User: The target is the transcriptional repressor PaaX-like central Cas2-like domain-containing protein from the Microgenomates group.

Target sequence: MHAMGRRSKTTDLLLWALEKSIDTGIFLYDFAYYTHHYAYGQPNLDRYELYHIVQRLKKKGWVETIKNEGKVLVKLTSTGRNQLAIEKALKLNKWDGKFRVVIFDIPEKSRKVRNILRWKLKSWGFKYLQKSIWVSKKEVEKPMREFIKELGVEKWVHVLVCTDIGSNVSIFNDR

Starting minibinder sequence: QSVSSADAAEMILTAASIARRMIRRLEARFGDGDEDIQELLDDMRELVDEAEANAGSGNHEEALRLLRVIFQVLFELEDQ

The predicted pose of the binder on its target:
């Protein structure tokens, strides 16, 4: 239910800077020196800690690194940008007035992937409306469709973007 | 041109071994009190078995798709 509670502030700061760098990337240890200096009033972020953060992000496929004359350039991948966009959508409380509805009818022999889909729906904050129908106000339809394709269940799962889901809106604790 | 059949099978077996290690770590980390997570990890283990079976039958594209899903779930759990 909580997506980001254990990621370090250093990791968040690095990802923010990488997102702002667009396609140019940042030189990792220049980032450590100047950002730490301004943000904390201390001379350095731990270079060893930053190395391990970058290696973990590389393993997840979120960043790539390029060695350039003894320096390390770090860039976000398209996967990393998409994941940051998903995280922003989940944290944003501003509602665009639309509902994202996931409906599915996955055969029993595909029970394992159905369970994965349900776990992902819960993880991204979808609310159960009724049997095999889940609803969210979050703008996550694109990444959800990508996941459904990768899961291999496109023919049984549909993601709708709706302006009205009827009178039963109590699942969002009406405000 | 695709990766050779022997190279693809080796990649799949290596990834499956890594996935099983992650599953064991996550099972130990979450404990018995997280029944939904333990069920999900059991499902992951079964999917790893399916990925290996697909590799053994020459269905390397399907095996790799399963592994991508498996690792997405496992890394998400690891980040919790």
């Amino acid at each position: 239910m909580h997506a980001m509670g254990r990621r370090s502030k250093t990791t968040d700061l690095l990802l923010w800077a990488l997102e702002k760098s667009i396609d140019t990337g940042i030189f990792l240890y220049d980032f450590a020196y100047y950002t730490h200096h301004y943000a904390y009033g201390q001379p350095n972020l731990d270079r060893y800690e930053l190395y391990h953060i970058v290696q973990r992000l590389k393993k997840k496929g979120w960043v790539e690194t390029i060695k350039n004359e003894g320096k390390v350039l770090v860039k976000l991948t398209s996967t990393g940008r998409n994941q940051l966009a998903i995280e922003k959508a989940l944290k944003l409380n501003k509602w665009d007035g639309k509902f994202r509805v996931v409906i599915f009818d996955i055969p029993e022999k595909s029970r394992k992937v159905r369970n994965i889909l349900r776990w992902k729906l819960k993880s991204w904050g979808f609310k159960y409306l009724q049997k095999s129908i889940w609803v969210s106000k979050k703008e996550v339809e694109k990444p959800m469709r990508e996941f459904i394709k990768e899961l291999g269940v496109e023919k049984w799962v549909h993601v709708l973007v709706c302006t009205d889901i009827g009178s039963n809106v109590s699942i969002f604790n009406d405000r | 041109q695709s990766v050779s059949s022997a190279d693809a099978a080796e990649m799949i077996l290596t990834a499956a071994s890594i996935a099983r290690r992650m599953i064991r770590r996550l099972e130990a980390r979450f404990g018995d009190g997280d029944e939904d997570i333990q069920e999900l990890l059991d499902d992951m283990r079964e999917l790893v078995d399916e990925a290996e079976a697909n590799a053994g039958s020459g269905n390397h594209e399907e095996a790799l798709r399963l592994l991508r899903v498996i690792f997405q779930v496992l890394f998400e759990l690891e980040d919790q």

Reply: All structures and binding effects discussed here are computational predictions, not measurements.

User: What is the expected effect of V69→T on binding, relative to the starting design?

Reply: Binding is likely impaired. V69, in the binder's third helix, rests against the target's E150 and L151. Threonine is similar in size but replaces a methyl with a hydroxyl, which may suit the greasy L151 poorly. The variant's placement on the target is too uncertain to describe its contacts. V69 stays.

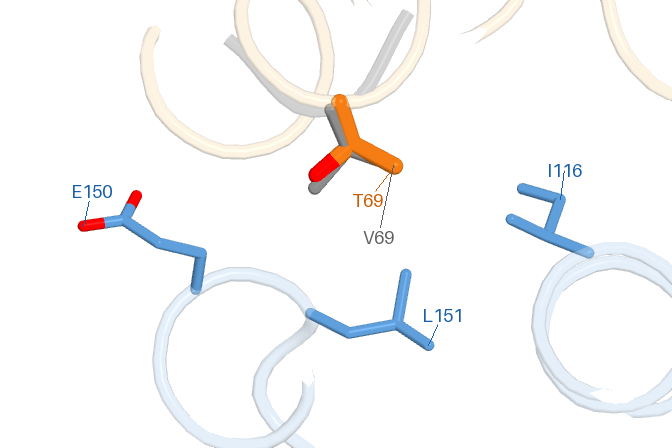
V69→T is shown with the old side chain in gray, the new one in orange, and the target's I116, E150 and L151 in blue. The close-ups each come from a single predicted structure, whose polar contacts are dashed; a bond that most other predictions lack is treated as absent in the text.

User: How does the D36→E variant stack up against the starting design?

Reply: It is predicted to come out ahead. D36, in the binder's second helix, only grazes the target's K122, whereas E36 forms a salt bridge with it. The extra methylene probably brings the same negative charge within reach. E36 is carried forward.

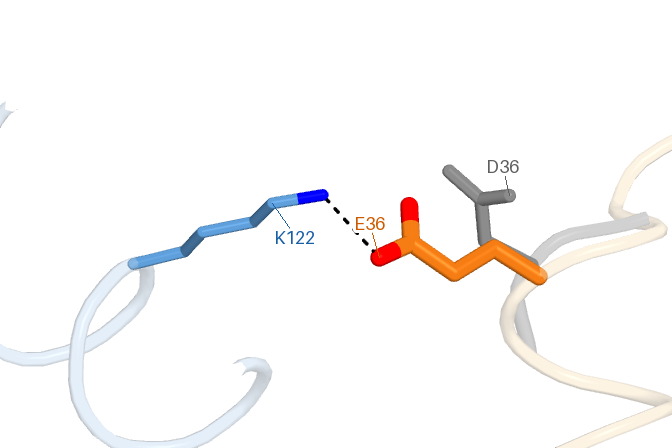
D36→E is shown with the target's K122.

User: True or false: V73→I would cost the best design so far some binding.

Reply: False; binding is predicted to hold about level. V73, in the binder's third helix, lies against the target's W119, and the larger isoleucine also reaches the target's I116 and K120. The added contact brings no clear advantage, so V73 stays.

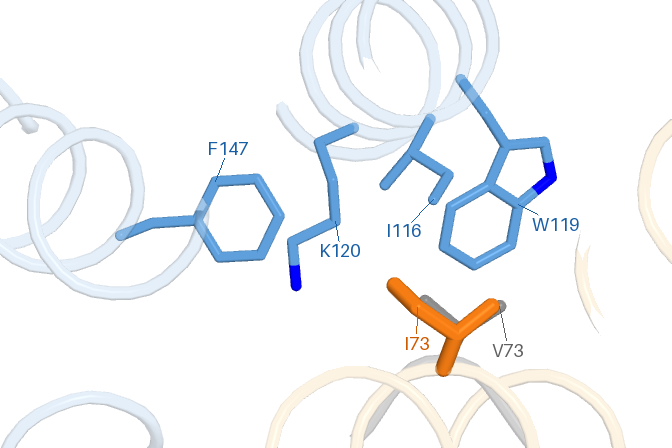
V73→I is shown with the target's I116, W119, K120 and F147.

User: Would E46→T make the design bind any differently?

Reply: Yes, more weakly, according to the prediction. E46, in the binder's second helix, lies along the target's K112 and pairs with its charge. Threonine still touches the lysine but cannot make the salt bridge, the likely cause of the decline. The binder also loses D43's hydrogen bond to the target's N115 and F75's contact with the target's K59. E46 is retained.

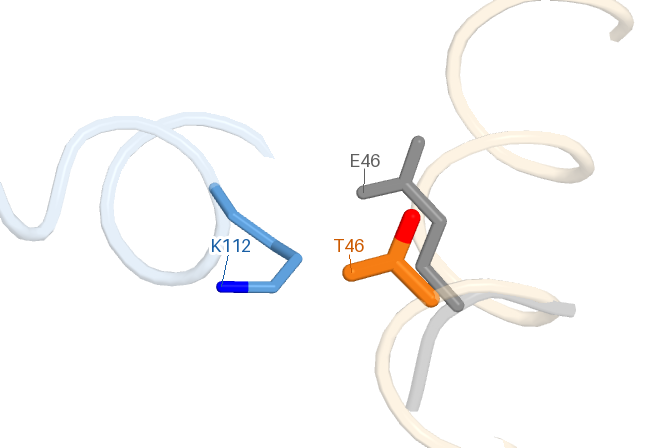
E46→T is shown with the target's K112.

User: How does binding shift, if at all, with A63→L?

Reply: Predicted binding shifts upward. Neither residue at this third-helix position keeps contact with the target, so the effect seems indirect, perhaps through the way the binder's helices settle together. The binder's L47 and V69 gain contacts with the target's V113 and F147, respectively, and its D79 forms a salt bridge with the target's R56. Meanwhile, the binder's R65 loses its hydrogen bonds to the target backbone at E150 and L151. L63 is carried forward alongside E36.

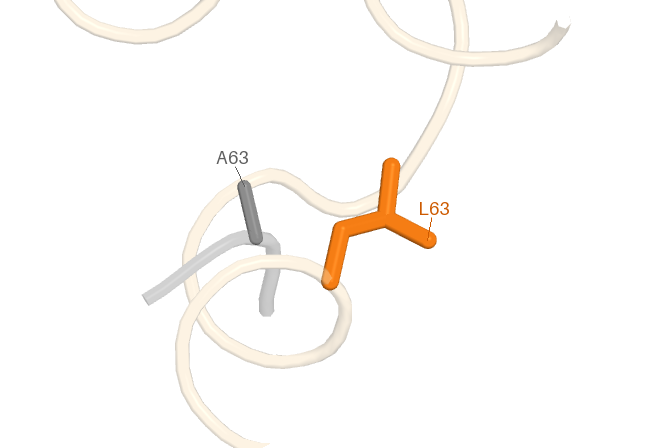
A63→L is shown, with no target residue close enough to draw.

User: Give the expected outcome of H60→Q relative to the best design so far.

Reply: Binding is likely comparable. Neither histidine nor glutamine at this spot in the binder's third helix engages the target steadily, which may explain the indifference. H60 stays.

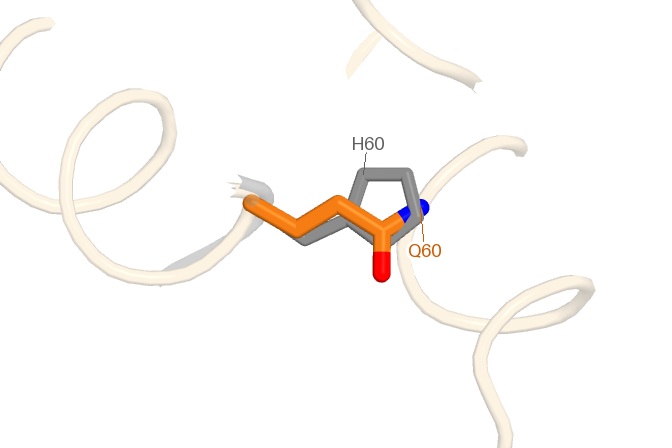
H60→Q is shown, with no target residue near enough to include.

User: How does S17→A compare with the best design so far?

Reply: It is roughly level in predicted binding. The change removes a hydroxyl from the binder's first helix, at a position with no lasting target contact before or after. S17 remains.

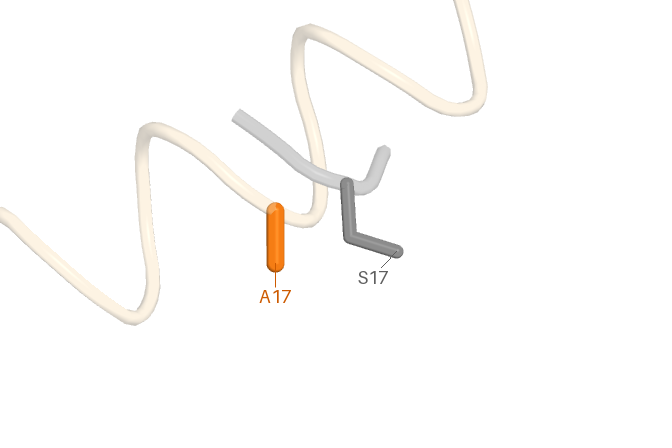
S17→A is shown, with no target residue within drawing range.

User: True or false: D43→R would cost the design some binding.

Reply: True, and the predicted loss is large. D43, in the binder's second helix, touches the target's K112 and hydrogen-bonds to its N115. Arginine touches both but lacks that bond, and the binder's E46 loses its salt bridge to K112. Placing a positive charge beside this lysine is probably unfavorable. A new contact between the binder's Q80 and the target's W119 does not compensate, and D43 stays.

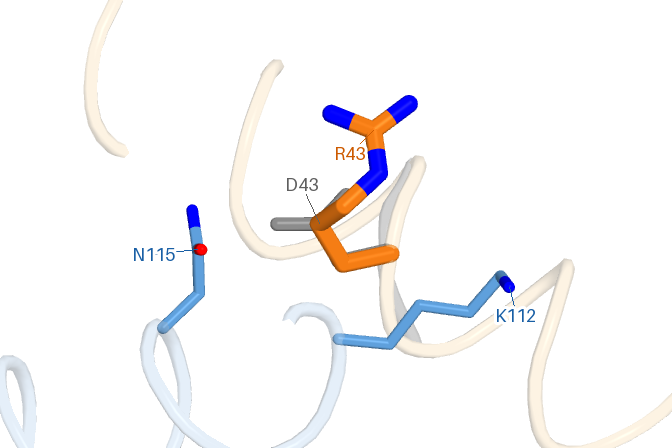
D43→R is shown with the target's K112 and N115.

User: Would the I37→V variant bind any differently from the best design so far?

Reply: No, essentially no difference is expected. I37, in the binder's second helix, has no steady target contact in the current design. Valine meets the target's W119, while the binder's D79 loses its salt bridge to the target's R56. These effects may cancel, or both may be minor. I37 is kept.

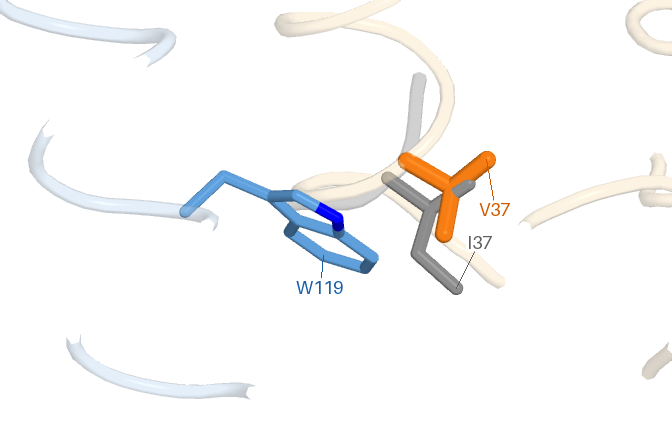
I37→V is shown with the target's W119.

User: Can you tell me how binding shifts, if at all, with E76→R?

Reply: It shifts sharply downward in the prediction. E76, in the binder's third helix, forms a salt bridge with the target's K120. Arginine instead hydrogen-bonds to the target's Q83 and leans on its W119, and the bridge from the binder's D79 to the target's R56 also disappears. Reversing the charge probably turns attraction to K120 into repulsion, outweighing the new contacts. E76 stays.

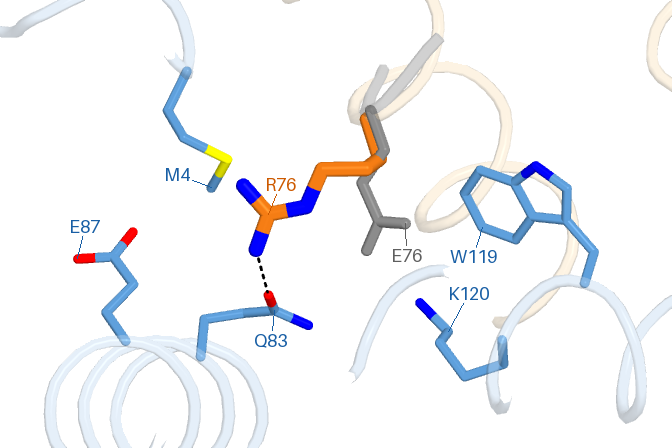
E76→R is shown with the target's M4, Q83, E87, W119 and K120.

User: What outcome is expected for A15→D against the best design so far?

Reply: Binding is likely improved. A15, in the binder's first helix, makes no sustained target contact, but aspartate forms a salt bridge with the target's K59. The binder's F71 now also rests on K59, while its Q72 lies against the target's K60 and hydrogen-bonds to that residue's backbone. These gains appear to outweigh the salt bridges lost from the binder's R68 and D79 to the target's E150 and K60, respectively. D15 joins E36 and L63.

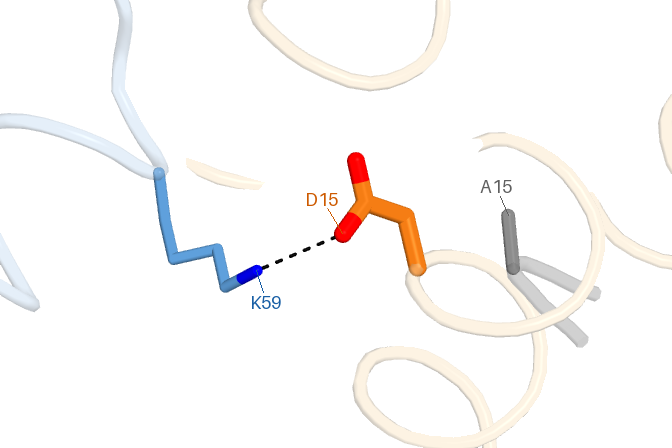
A15→D is shown with the target's K59.

User: How does D15→G stack up against that design?

Reply: It falls behind in predicted binding. Glycine has no side chain to pair with the target's K59, and the contacts just gained by the binder's F71 and Q72 vanish too, although its D79 regains the bridge to the target's K60. Together with the alanine result, this suggests that aspartate helps organize this part of the interface. Glycine may also loosen the first helix. D15 stays.

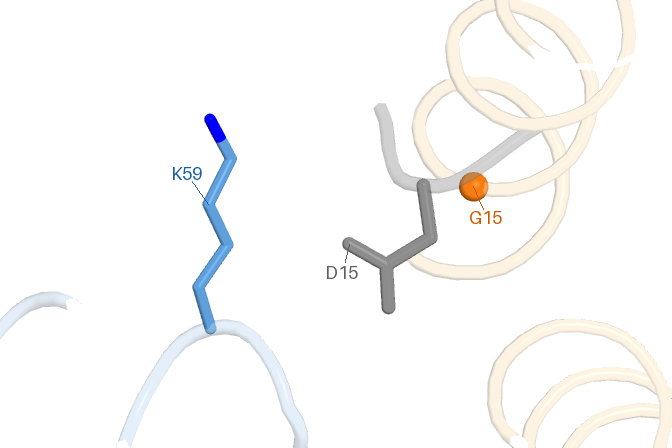
D15→G is shown with the target's K59.

User: True or false: Q80→R would give up some binding.

Reply: False; binding is expected to be retained. Q80, in the loop at the binder's end, only brushes the target's H2 and W119. Arginine settles against W119 without clear benefit, perhaps because a chain end tends to be mobile. Q80 is kept.

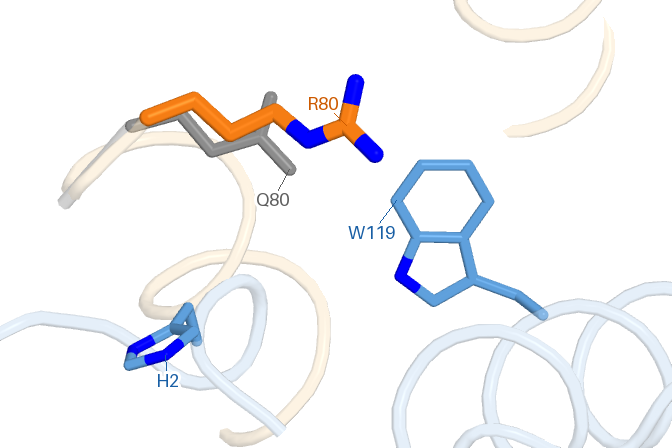
Q80→R is shown with the target's H2 and W119.

User: Would R20→K leave binding any different?

Reply: No, it is predicted to be much the same. Both residues are positive, and neither holds contact with the target from this first-helix position. The binder's E76 loses a hydrogen bond to the target's W119, apparently at little cost. R20 remains.

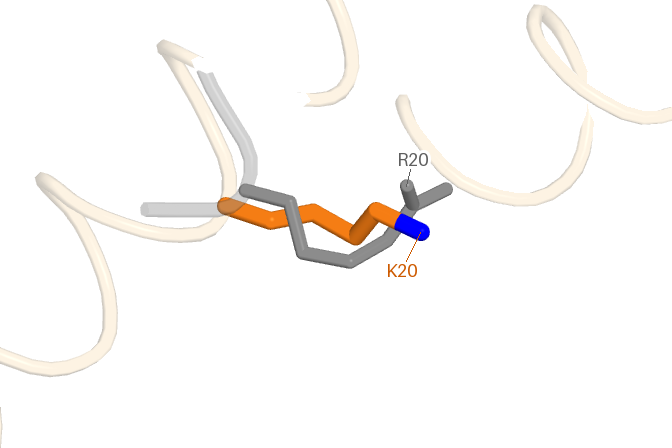
R20→K is shown, with no target residue close enough to appear.

User: Which way does binding move, if at all, with F71→Y?

Reply: Predicted binding moves downward. F71, in the binder's third helix, sits against the target's K59, which tyrosine scarcely touches. The added hydroxyl may disturb the local fit: the binder's D15 loses its bridge to K59, and its Q72 and F75 lose their packing against the target's K60 and R56, respectively. The binder's D79 regains its bridge to K60, but that is not enough. F71 stays.

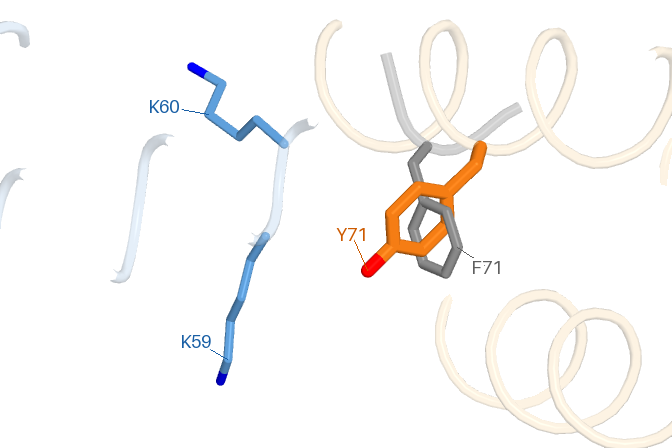
F71→Y is shown with the target's K59 and K60.

User: Which design is best overall?

Reply: The one combining D36→E, A63→L and A15→D. It is predicted to bind far better than the starting design, and its interface is modelled with confidence.

Final sequence: QSVSSADAAEMILTDASIARRMIRRLEARFGDGDEEIQELLDDMRELVDEAEANAGSGNHEELLRLLRVIFQVLFELEDQ

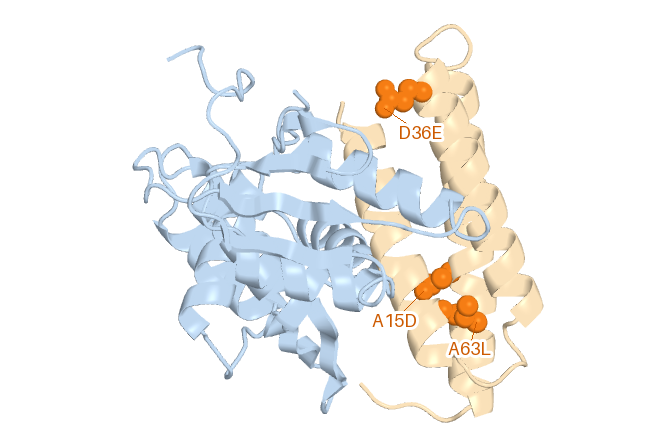
The whole final complex is shown with the target in pale blue, the binder in pale orange, and side chains that differ from the start as orange spheres.

User: What does this target want from a binder?

Reply: The predictions favor acidic side chains around a nonpolar center. In that center, the binder's I37, L40, M44, L47, V69, V73 and L77 cover a target patch that includes V113, I116, W119, F147 and L151. Around it, the binder's D15 pairs with the target's K59, E36 with K122, E76 with K120, and E78 and D79 with R56. The binder's D43, E46 and E50 meet the target's R111 and K112 region.

On the binder, the predictions also favor glutamate's reach at 36, phenylalanine at 71, and leucine over alanine at 63, away from direct contact. They argue most strongly against arginine in place of the acids at 43 and 76, and also against removing the charge at 15 or 46 or introducing a hydroxyl at 69 or 71. Extra packing alone, as seen at 73 and 80, brings no clear predicted gain.